The target is the DNA mismatch repair protein MutT from Bacillus.

Target sequence: MGYIEDMRQLVGNRPLILVGAHVIIINEKNELLLQLRSEKNIWCIPGGALECGESLEETAKREIYEETGLITEDLQFFHMFSGTDFFSIYPNGDQVYGVMAVYVCHHFHGSLQVDKQESKDLRFYSFDTLPETLAPQHKLILPLINGLTINKGCPAD

Starting antibody Fv, numbered sequentially along each chain: VH: EVQLVESGGGLVQPGGSLRLSCAASGFIFSVFSFHWVRQAPGKGLEWVAYISVSRGYTDYADSVKGRFTISADTSKNTAYLQMNSLRAEDTAVYYCARESRRSHYGYERRIGYWGQGTLVTVSS VL: DIQMTQSPSSLSASVGDRVTITCRASQDILSYLAWYQQKPGKAPKLLIYSASYLQSGVPSRFSGSGSGTDFTLTISSLQPEDFATYYCQQHYYGRMTFGQGTKVEIK

Folding the sequences together gives this model.
Amino acid sequence: MGYIEDMRQLVGNRPLILVGAHVIIINEKNELLLQLRSEKNIWCIPGGALECGESLEETAKREIYEETGLITEDLQFFHMFSGTDFFSIYPNGDQVYGVMAVYVCHHFHGSLQVDKQESKDLRFYSFDTLPETLAPQHKLILPLINGLTINKGCPAD
Amino acid sequence: EVQLVESGGGLVQPGGSLRLSCAASGFIFSVFSFHWVRQAPGKGLEWVAYISVSRGYTDYADSVKGRFTISADTSKNTAYLQMNSLRAEDTAVYYCARESRRSHYGYERRIGYWGQGTLVTVSS
Amino acid sequence: DIQMTQSPSSLSASVGDRVTITCRASQDILSYLAWYQQKPGKAPKLLIYSASYLQSGVPSRFSGSGSGTDFTLTISSLQPEDFATYYCQQHYYGRMTFGQGTKVEIK
């Protein structure tokens, strides 16, 4: 039984504070990987909740593999987000205050595995042409990451 | 495409043993949870067993606990149900089923993918 | 274990009819309820999750409602392919339980 399942059986829909890890995966063209979620037709930064006994880095790697099929290397901690902007109500009424650890990853291997029955799409987007239907909480992250691509091997002007 | 193919059903005498297999394809096997759900002839659905492949966690219905064992072999992308000390009331079609992917921080356990089922008949 | 009781156990209806099936839990399960359709000789198919959310690929004539102990599956205009047995299923506690089923037959 997973941690969230165990807690929900005890507390029902009451708010939980849940910790998770998300990864901004950046390819050689300085594009970030987004996932289109089937349930809401909303683009998201891939990630998910910490399990008991995991470090945040372990959660990050596990969630990316589970959601994308990619194997990530050299995760760089970027930022931690929390507060009322990271509150969600899920379809079954569950309430969550998220504490999101966000990592950046420039080194990964493997091939994208798109499970069409669970996700509609996995796609690399330019920072200049991000989809309008990003998850609201993930939109709050993007202004803080604008400088990440400039430092990746680009020639000086 | 997601596929679940059950095999190993058949006729067995009371007290006997049988192992069911659920061969999985079209997804990353180790990241999902699997169930066995059975349906006796002319009856409704009954949940039997559960496995989280990545964590090795298992759970069983009271009616089969101590007699049935669910397991998985990631090298073969296959889940198993070992059934021992079989009784007439274990006669059913046995379905292998995979949970749908969960939300990032959500708890929803729904069975989005089902095999065709394999018949087990326990009769003398 | 949480008992799930469906009503009616069977019903007869014509194409185009509005059909309502109810499911009652023996204790509060919040919105941790799913509905499945099963045709003879086939595996169940998920229709509704979290009491009211439509599974991808399921026609919009299916809808679910309720929370707590009382839940309803509605088919707004019955089609020929909707003649089947319907099951509710709870997952509030760690183990799952199904209702006994409701058979929808052609009148």

Every structure and binding effect described here is a computational prediction, not a measurement.

## Round 1: CDR-H1

Q: Is swapping heavy-chain Phe32 to Arg predicted to worsen binding?

A: No, it improves it, and this becomes the working design. Phe only grazes target Asp115, whereas Arg forms salt bridges with Asp115 and Glu118. Matching this acidic patch apparently outweighs polar contacts lost at heavy-chain Arg110 and Tyr113.

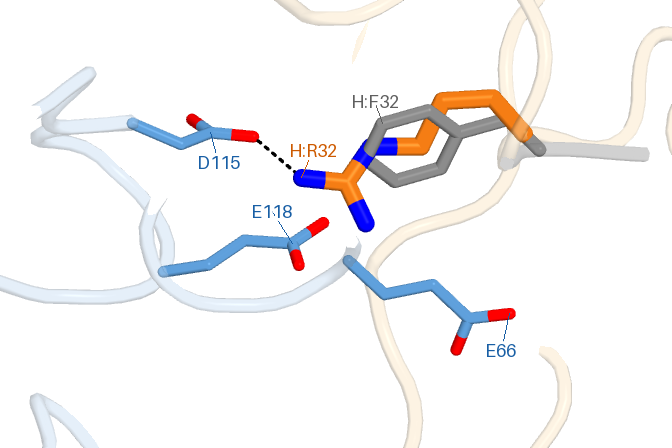
Heavy-chain Phe32 to Arg near target Asp115 and Glu118, with the old side chain gray, the new orange and the target blue. The close-ups each come from a single predicted structure, whose polar contacts are dashed; the text follows the consensus of the predictions, so the two can differ.

## Round 2: CDR-H2 and H3

Q: Should heavy-chain Arg55 to Lys, Tyr105 to Phe and Gly106 to Asp be avoided?

A: Not necessarily; the prediction is neutral, and the working design stays. Phe105 keeps the pocket around target Leu18 and Val96 filled but loses hydrogen bonds to His22 and Tyr90. Lys55 pairs with target Glu51 and Asp106 meets Tyr90, perhaps compensating.

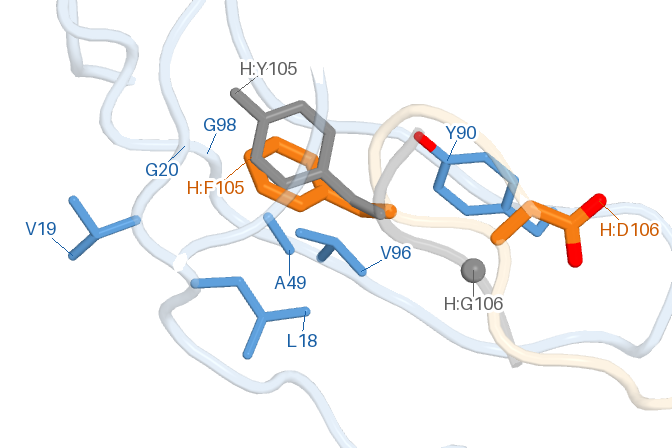
Heavy-chain Tyr105 to Phe and Gly106 to Asp near target Leu18, Tyr90 and Val96.

## Round 3: CDR-H1, H2 and H3

Q: Is predicted binding preserved, improved or reduced following heavy-chain Arg32 to Tyr, Tyr57 to Arg and Tyr105 to Gly?

A: Reduced. Gly105 vacates the pocket, and Tyr32 trades salt bridges for a hydrogen bond to target Asp115. Arg57's new bridge to target Asp6 seems insufficient repayment.

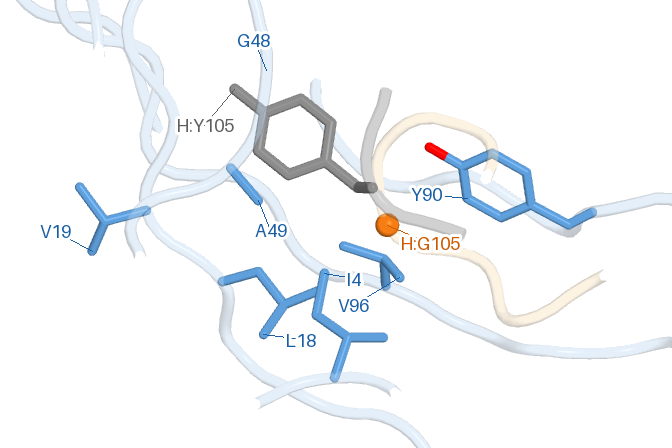
Heavy-chain Tyr105 to Gly near target Leu18, Tyr90 and Val96.

## Round 4: CDR-H2 and H3

Q: With heavy-chain Ser54 to Arg, Tyr57 to Glu and His104 to Gly, is the antibody expected to bind less well?

A: No, better, and it becomes the working design. Where Ser had no steady partner, Arg54 bridges target Glu51 and Glu66, despite nearby Arg62. Glu57 adds a hydrogen bond to the target Met1 backbone. These gains may outweigh His104's lost contacts with target His22, Arg37 and Ala49.

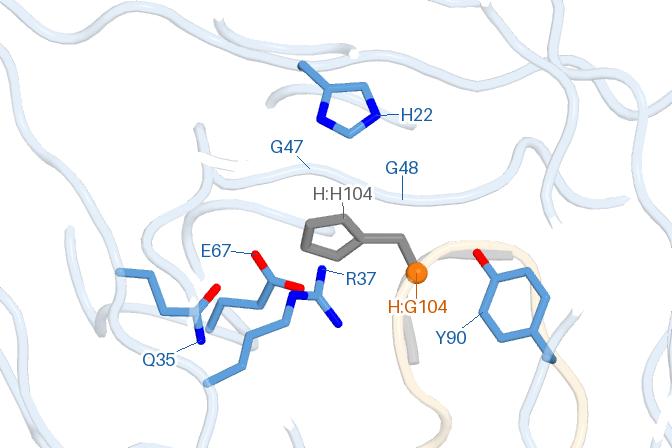
Heavy-chain His104 to Gly near target His22, Arg37 and Gly47.

## Round 5: CDR-H2, H3 and L3

Q: Can heavy-chain Arg54 to Asn and Ser100 to Arg, with light-chain Tyr93 to Asp, out-bind the working design in the model?

A: No, the variant falls short. Neutral Asn54 gives up the bridges to target Glu51 and Glu66, a likely cost even though Arg100 reaches Glu39. Light-chain position 93 remains peripheral.

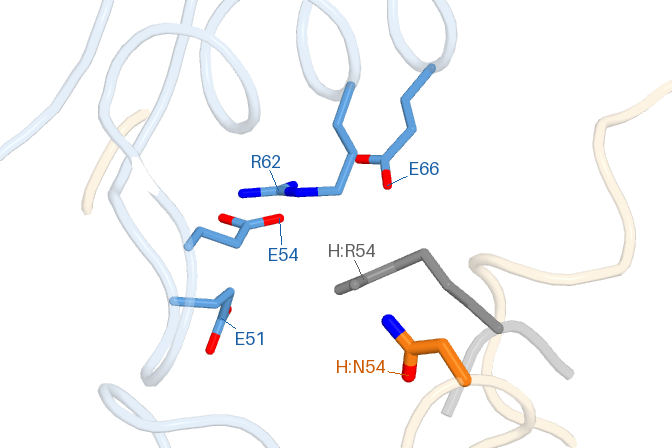
Heavy-chain Arg54 to Asn near target Glu51, Arg62 and Glu66.

## Round 6: CDR-H3

Q: Do heavy-chain Ser100 to Ala, Arg101 to Lys and Tyr105 to Phe make predicted binding worse?

A: Yes, it is worse. Ala100 makes little contact, and Lys101 retains the bridges to target Glu63, Glu66 and Glu67. Phe105 lacks the hydroxyl that bonds to target His22, and heavy-chain Arg32 loses Glu118. Either may contribute, though round 2 tolerated Phe105.

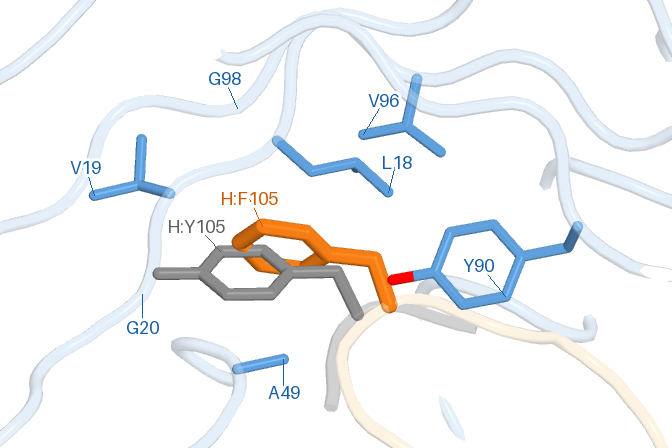
Heavy-chain Tyr105 to Phe near target Leu18, Ala49 and Tyr90.

## Round 7: CDR-H3, L1 and L2

Q: Should heavy-chain Tyr105 to Phe, with light-chain Tyr32 to Phe and Tyr53 to Ser, be avoided?

A: Yes, predicted binding drops. Removing the hydroxyls at 105 and 32 breaks hydrogen bonds to target His22 and Asp94, while little Ser53 hardly reaches Pro91. The losses cannot be weighed separately.

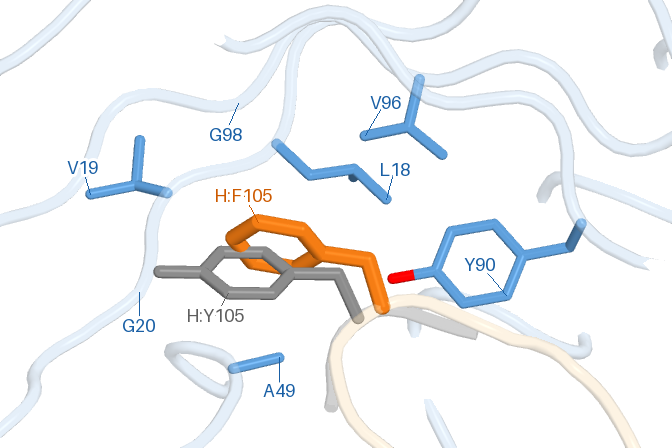
Heavy-chain Tyr105 to Phe near target Val19, Tyr90 and Val96.

## Round 8: CDR-H3, L2 and L3

Q: Does modelled binding hold, rise or fall after heavy-chain Ser103 to Arg, with light-chain Tyr53 to Ser and Tyr93 to Gly?

A: It rises, giving a new working design. The swapped residues do not explain why: Arg103 loses hydrogen bonds to target Arg37 and Glu39, Ser53 loosens from Pro91, and Gly93 stays marginal. The benefit may be indirect, as heavy-chain Arg109 now bridges target Glu5 and light-chain Tyr32 settles against Arg8 and Asp94.

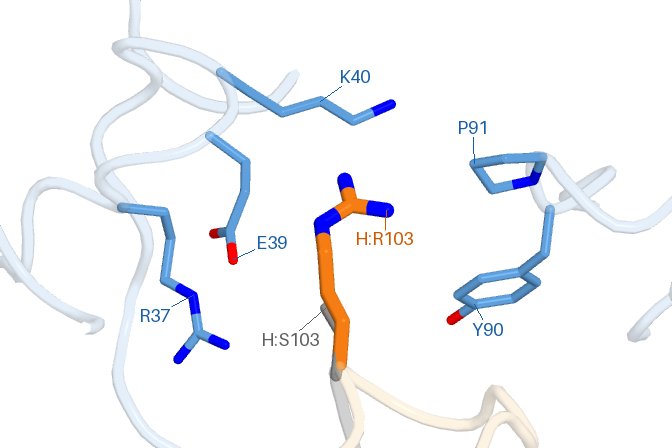
Heavy-chain Ser103 to Arg near target Arg37, Glu39 and Tyr90.

## Round 9: CDR-H3 and L1

Q: Is a variant with heavy-chain Tyr105 to Phe, plus light-chain Leu30 to Asn and Tyr32 to Phe, expected to bind less well?

A: Yes, less well. The hydrogen bonds to target His22 and Asp94 disappear again, and polar Asn30 loses Leu's snug fit against the target's Gly12–Asn13 loop.

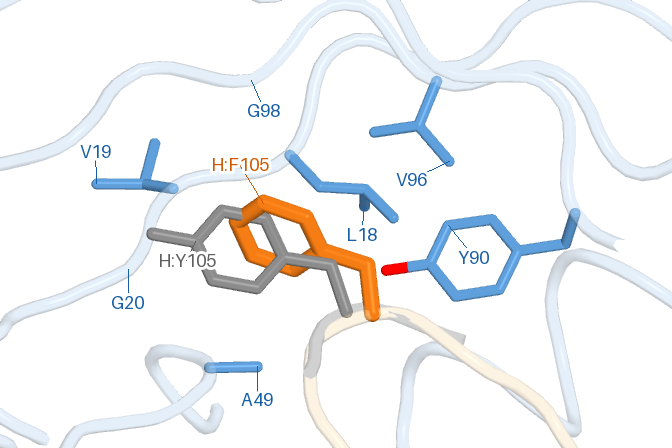
Heavy-chain Tyr105 to Phe near target Leu18, Gly20 and Val96.

## Round 10: CDR-H1 and H3

Q: Can heavy-chain Ile28 to Tyr, Tyr107 to Arg and Arg110 to Gln beat the working design's predicted binding?

A: No, they fall far short. Tyr28 keeps target Tyr65 but loses Gln113. Arg107 loses target Ile4 and a backbone hydrogen bond to Asn92, and uncharged Gln110 releases Glu39. Heavy-chain Arg32's salt bridges also vanish, so the damage is probably shared.

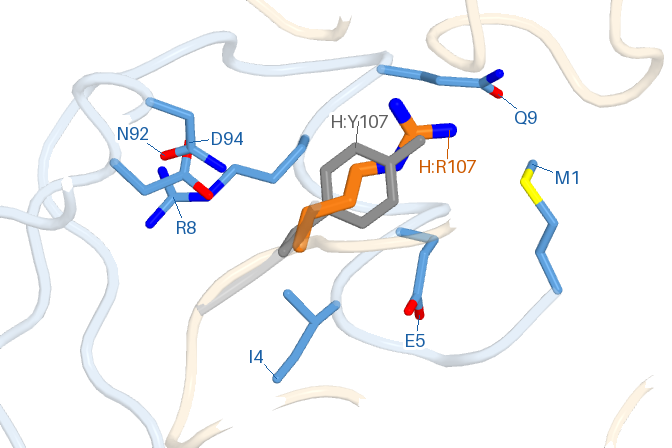
Heavy-chain Tyr107 to Arg near target Ile4, Glu5, Arg8 and Asn92.

## Round 11: CDR-H3 and L2

Q: Are heavy-chain Glu99 to Gln and Tyr113 to Asp, with light-chain Ser50 to Phe, worse for predicted binding?

A: No, about equivalent, so the working design stands. Position 99 hardly engages the target. Asp113 still touches target Gln117, though near like-charged Glu118, and Phe50 keeps Asn92 while losing Pro91. These positions seem tolerant.

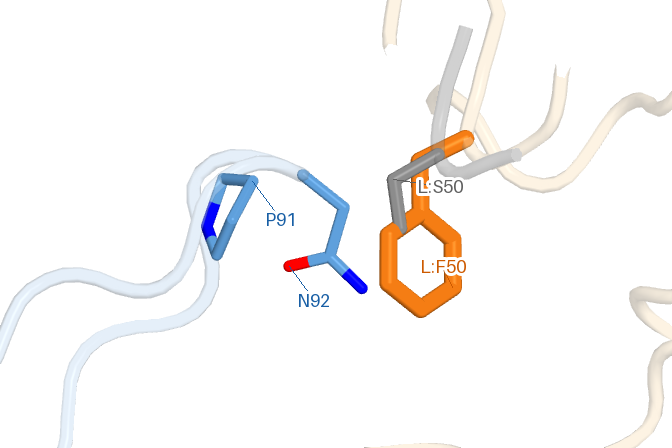
Light-chain Ser50 to Phe near target Pro91 and Asn92.

## Round 12: CDR-H1, H3 and L1

Q: Should heavy-chain Arg32 to Met and Tyr105 to Phe, with light-chain Tyr32 to Phe, be avoided?

A: Yes, predicted binding drops sharply. Met is long but uncharged and cannot bridge target Asp115 and Glu118. The Phe swaps again forfeit hydrogen bonds to target His22 and Asp94. The steeper fall than in round 9 suggests that the charge matters.

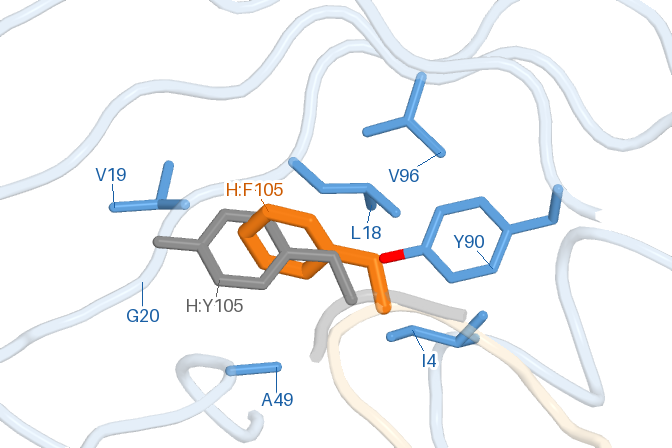
Heavy-chain Tyr105 to Phe near target Ile4, Leu18 and Tyr90.

## Round 13: CDR-H3, L1 and L2

Q: Is predicted binding preserved, improved or reduced following heavy-chain Gly106 to Trp, with light-chain Tyr32 to Phe and Ser56 to Gln?

A: Greatly reduced. Trp106 adds contact with target Tyr90, Pro91 and Asn92, but its bulk may crowd light-chain Phe32, which loses Arg8 and Asp94. Gln56 drops Ser's hydrogen bond to the target Ser38 backbone.

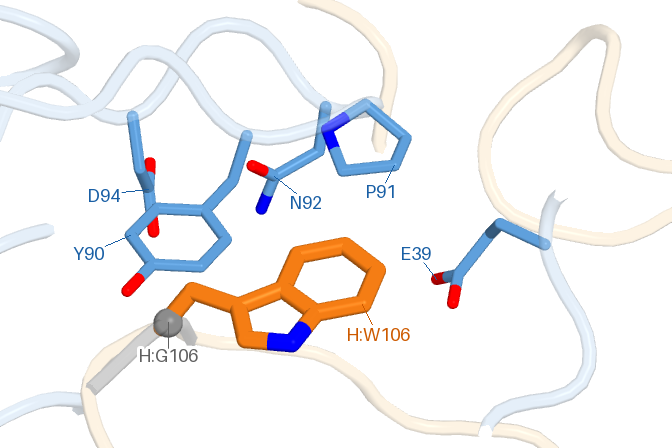
Heavy-chain Gly106 to Trp near target Tyr90, Pro91 and Asn92.

## Round 14: CDR-H1 and H3

Q: Does the model bind less well with heavy-chain Val31 to Lys, Arg98 to Asn and Ser100 to Val?

A: Yes, much less well. Asn98 surrenders the bridges to target Asp115 and Glu118, bonding to Gln117 instead. Lys31 takes over those acids but leaves Tyr65, and Val100 adds little. Where the positive charge sits appears to matter.

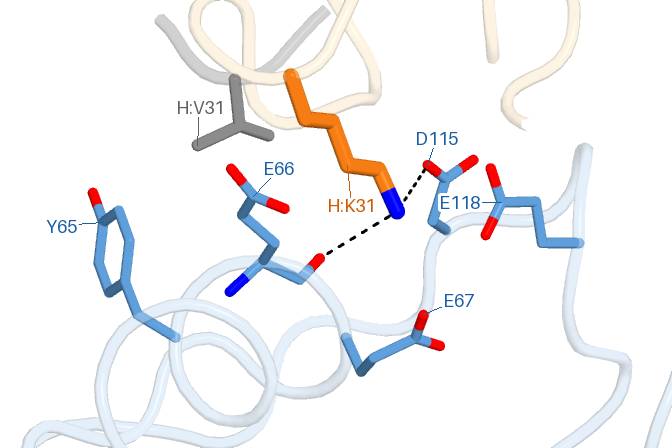
Heavy-chain Val31 to Lys near target Tyr65, Glu66, Asp115 and Glu118.

## Round 15: CDR-H3

Q: Can heavy-chain Gly112 to Leu out-bind the working design in the prediction?

A: No, it falls short. Both residues only brush target Gln117, and heavy-chain Val2 loses its contact there. Contacts explain little; the loop's base may need glycine's small size or flexibility.

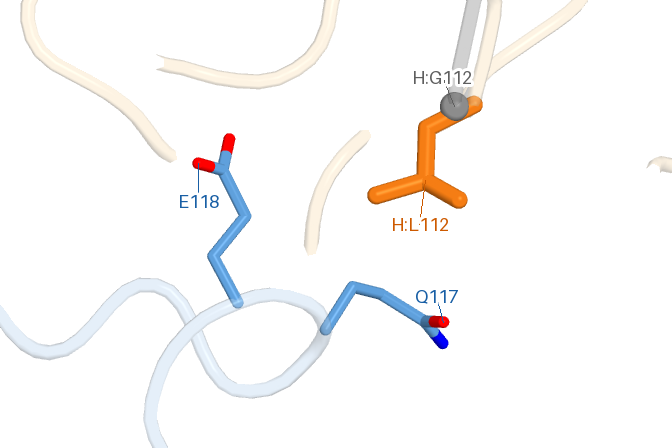
Heavy-chain Gly112 to Leu near target Gln117 and Glu118.

## Round 16: CDR-H2, H3 and L1

Q: Is predicted binding worse with heavy-chain Arg55 to Gln and Arg110 to Tyr, plus light-chain Tyr32 to Arg?

A: Yes, it is worse. Position 55 stays marginal, while Tyr110 abandons target Glu39. Light-chain Arg32 bridges target Asp94 but loses the ring's packing and sits near Arg8, which probably repels it.

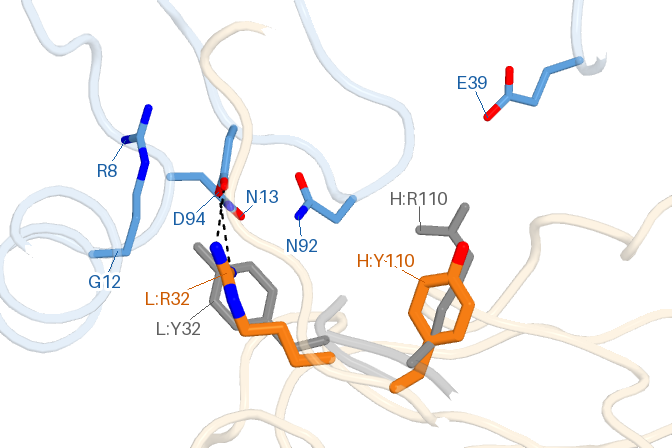
Light-chain Tyr32 to Arg and heavy-chain Arg110 to Tyr near target Arg8, Glu39 and Asp94.

## What the predictions favor

The best design comes from round 8 and carries the swaps of rounds 1, 4 and 8. Its interface is confidently modelled, and its predicted binding is far better than the start's.

Final sequence: VH: EVQLVESGGGLVQPGGSLRLSCAASGFIFSVRSFHWVRQAPGKGLEWVAYISVRRGETDYADSVKGRFTISADTSKNTAYLQMNSLRAEDTAVYYCARESRRRGYGYERRIGYWGQGTLVTVSS VL: DIQMTQSPSSLSASVGDRVTITCRASQDILSYLAWYQQKPGKAPKLLIYSASSLQSGVPSRFSGSGSGTDFTLTISSLQPEDFATYYCQQHYGGRMTFGQGTKVEIK

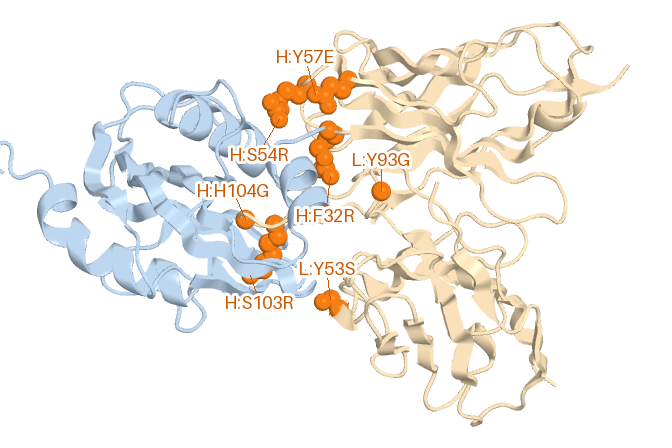
The final complex, with the target pale blue, the antibody pale orange and side chains changed from the start as orange spheres.

The predictions favor positive charge facing the target's acids: heavy-chain Arg32 and Arg98 at Asp115 and Glu118, Arg54 at Glu51 and Glu66, Arg101 at Glu67, Arg109 at Glu5, and Arg110 at Glu39. Of these, only Arg32's benefit is shown by a lone swap.

They also favor tyrosines that combine packing with hydrogen bonding. Heavy-chain Tyr105 fills the target's pocket and bonds to His22, heavy-chain Tyr107 lies along the Ile4–Arg8 helix, and light-chain Tyr32 bonds to Asp94.

They argue against neutralizing those arginines, replacing those tyrosines, or enlarging heavy-chain Gly112. Trp at heavy-chain 106 and positive charge beside target Arg8 also look unfavorable, though both are seen only alongside other swaps.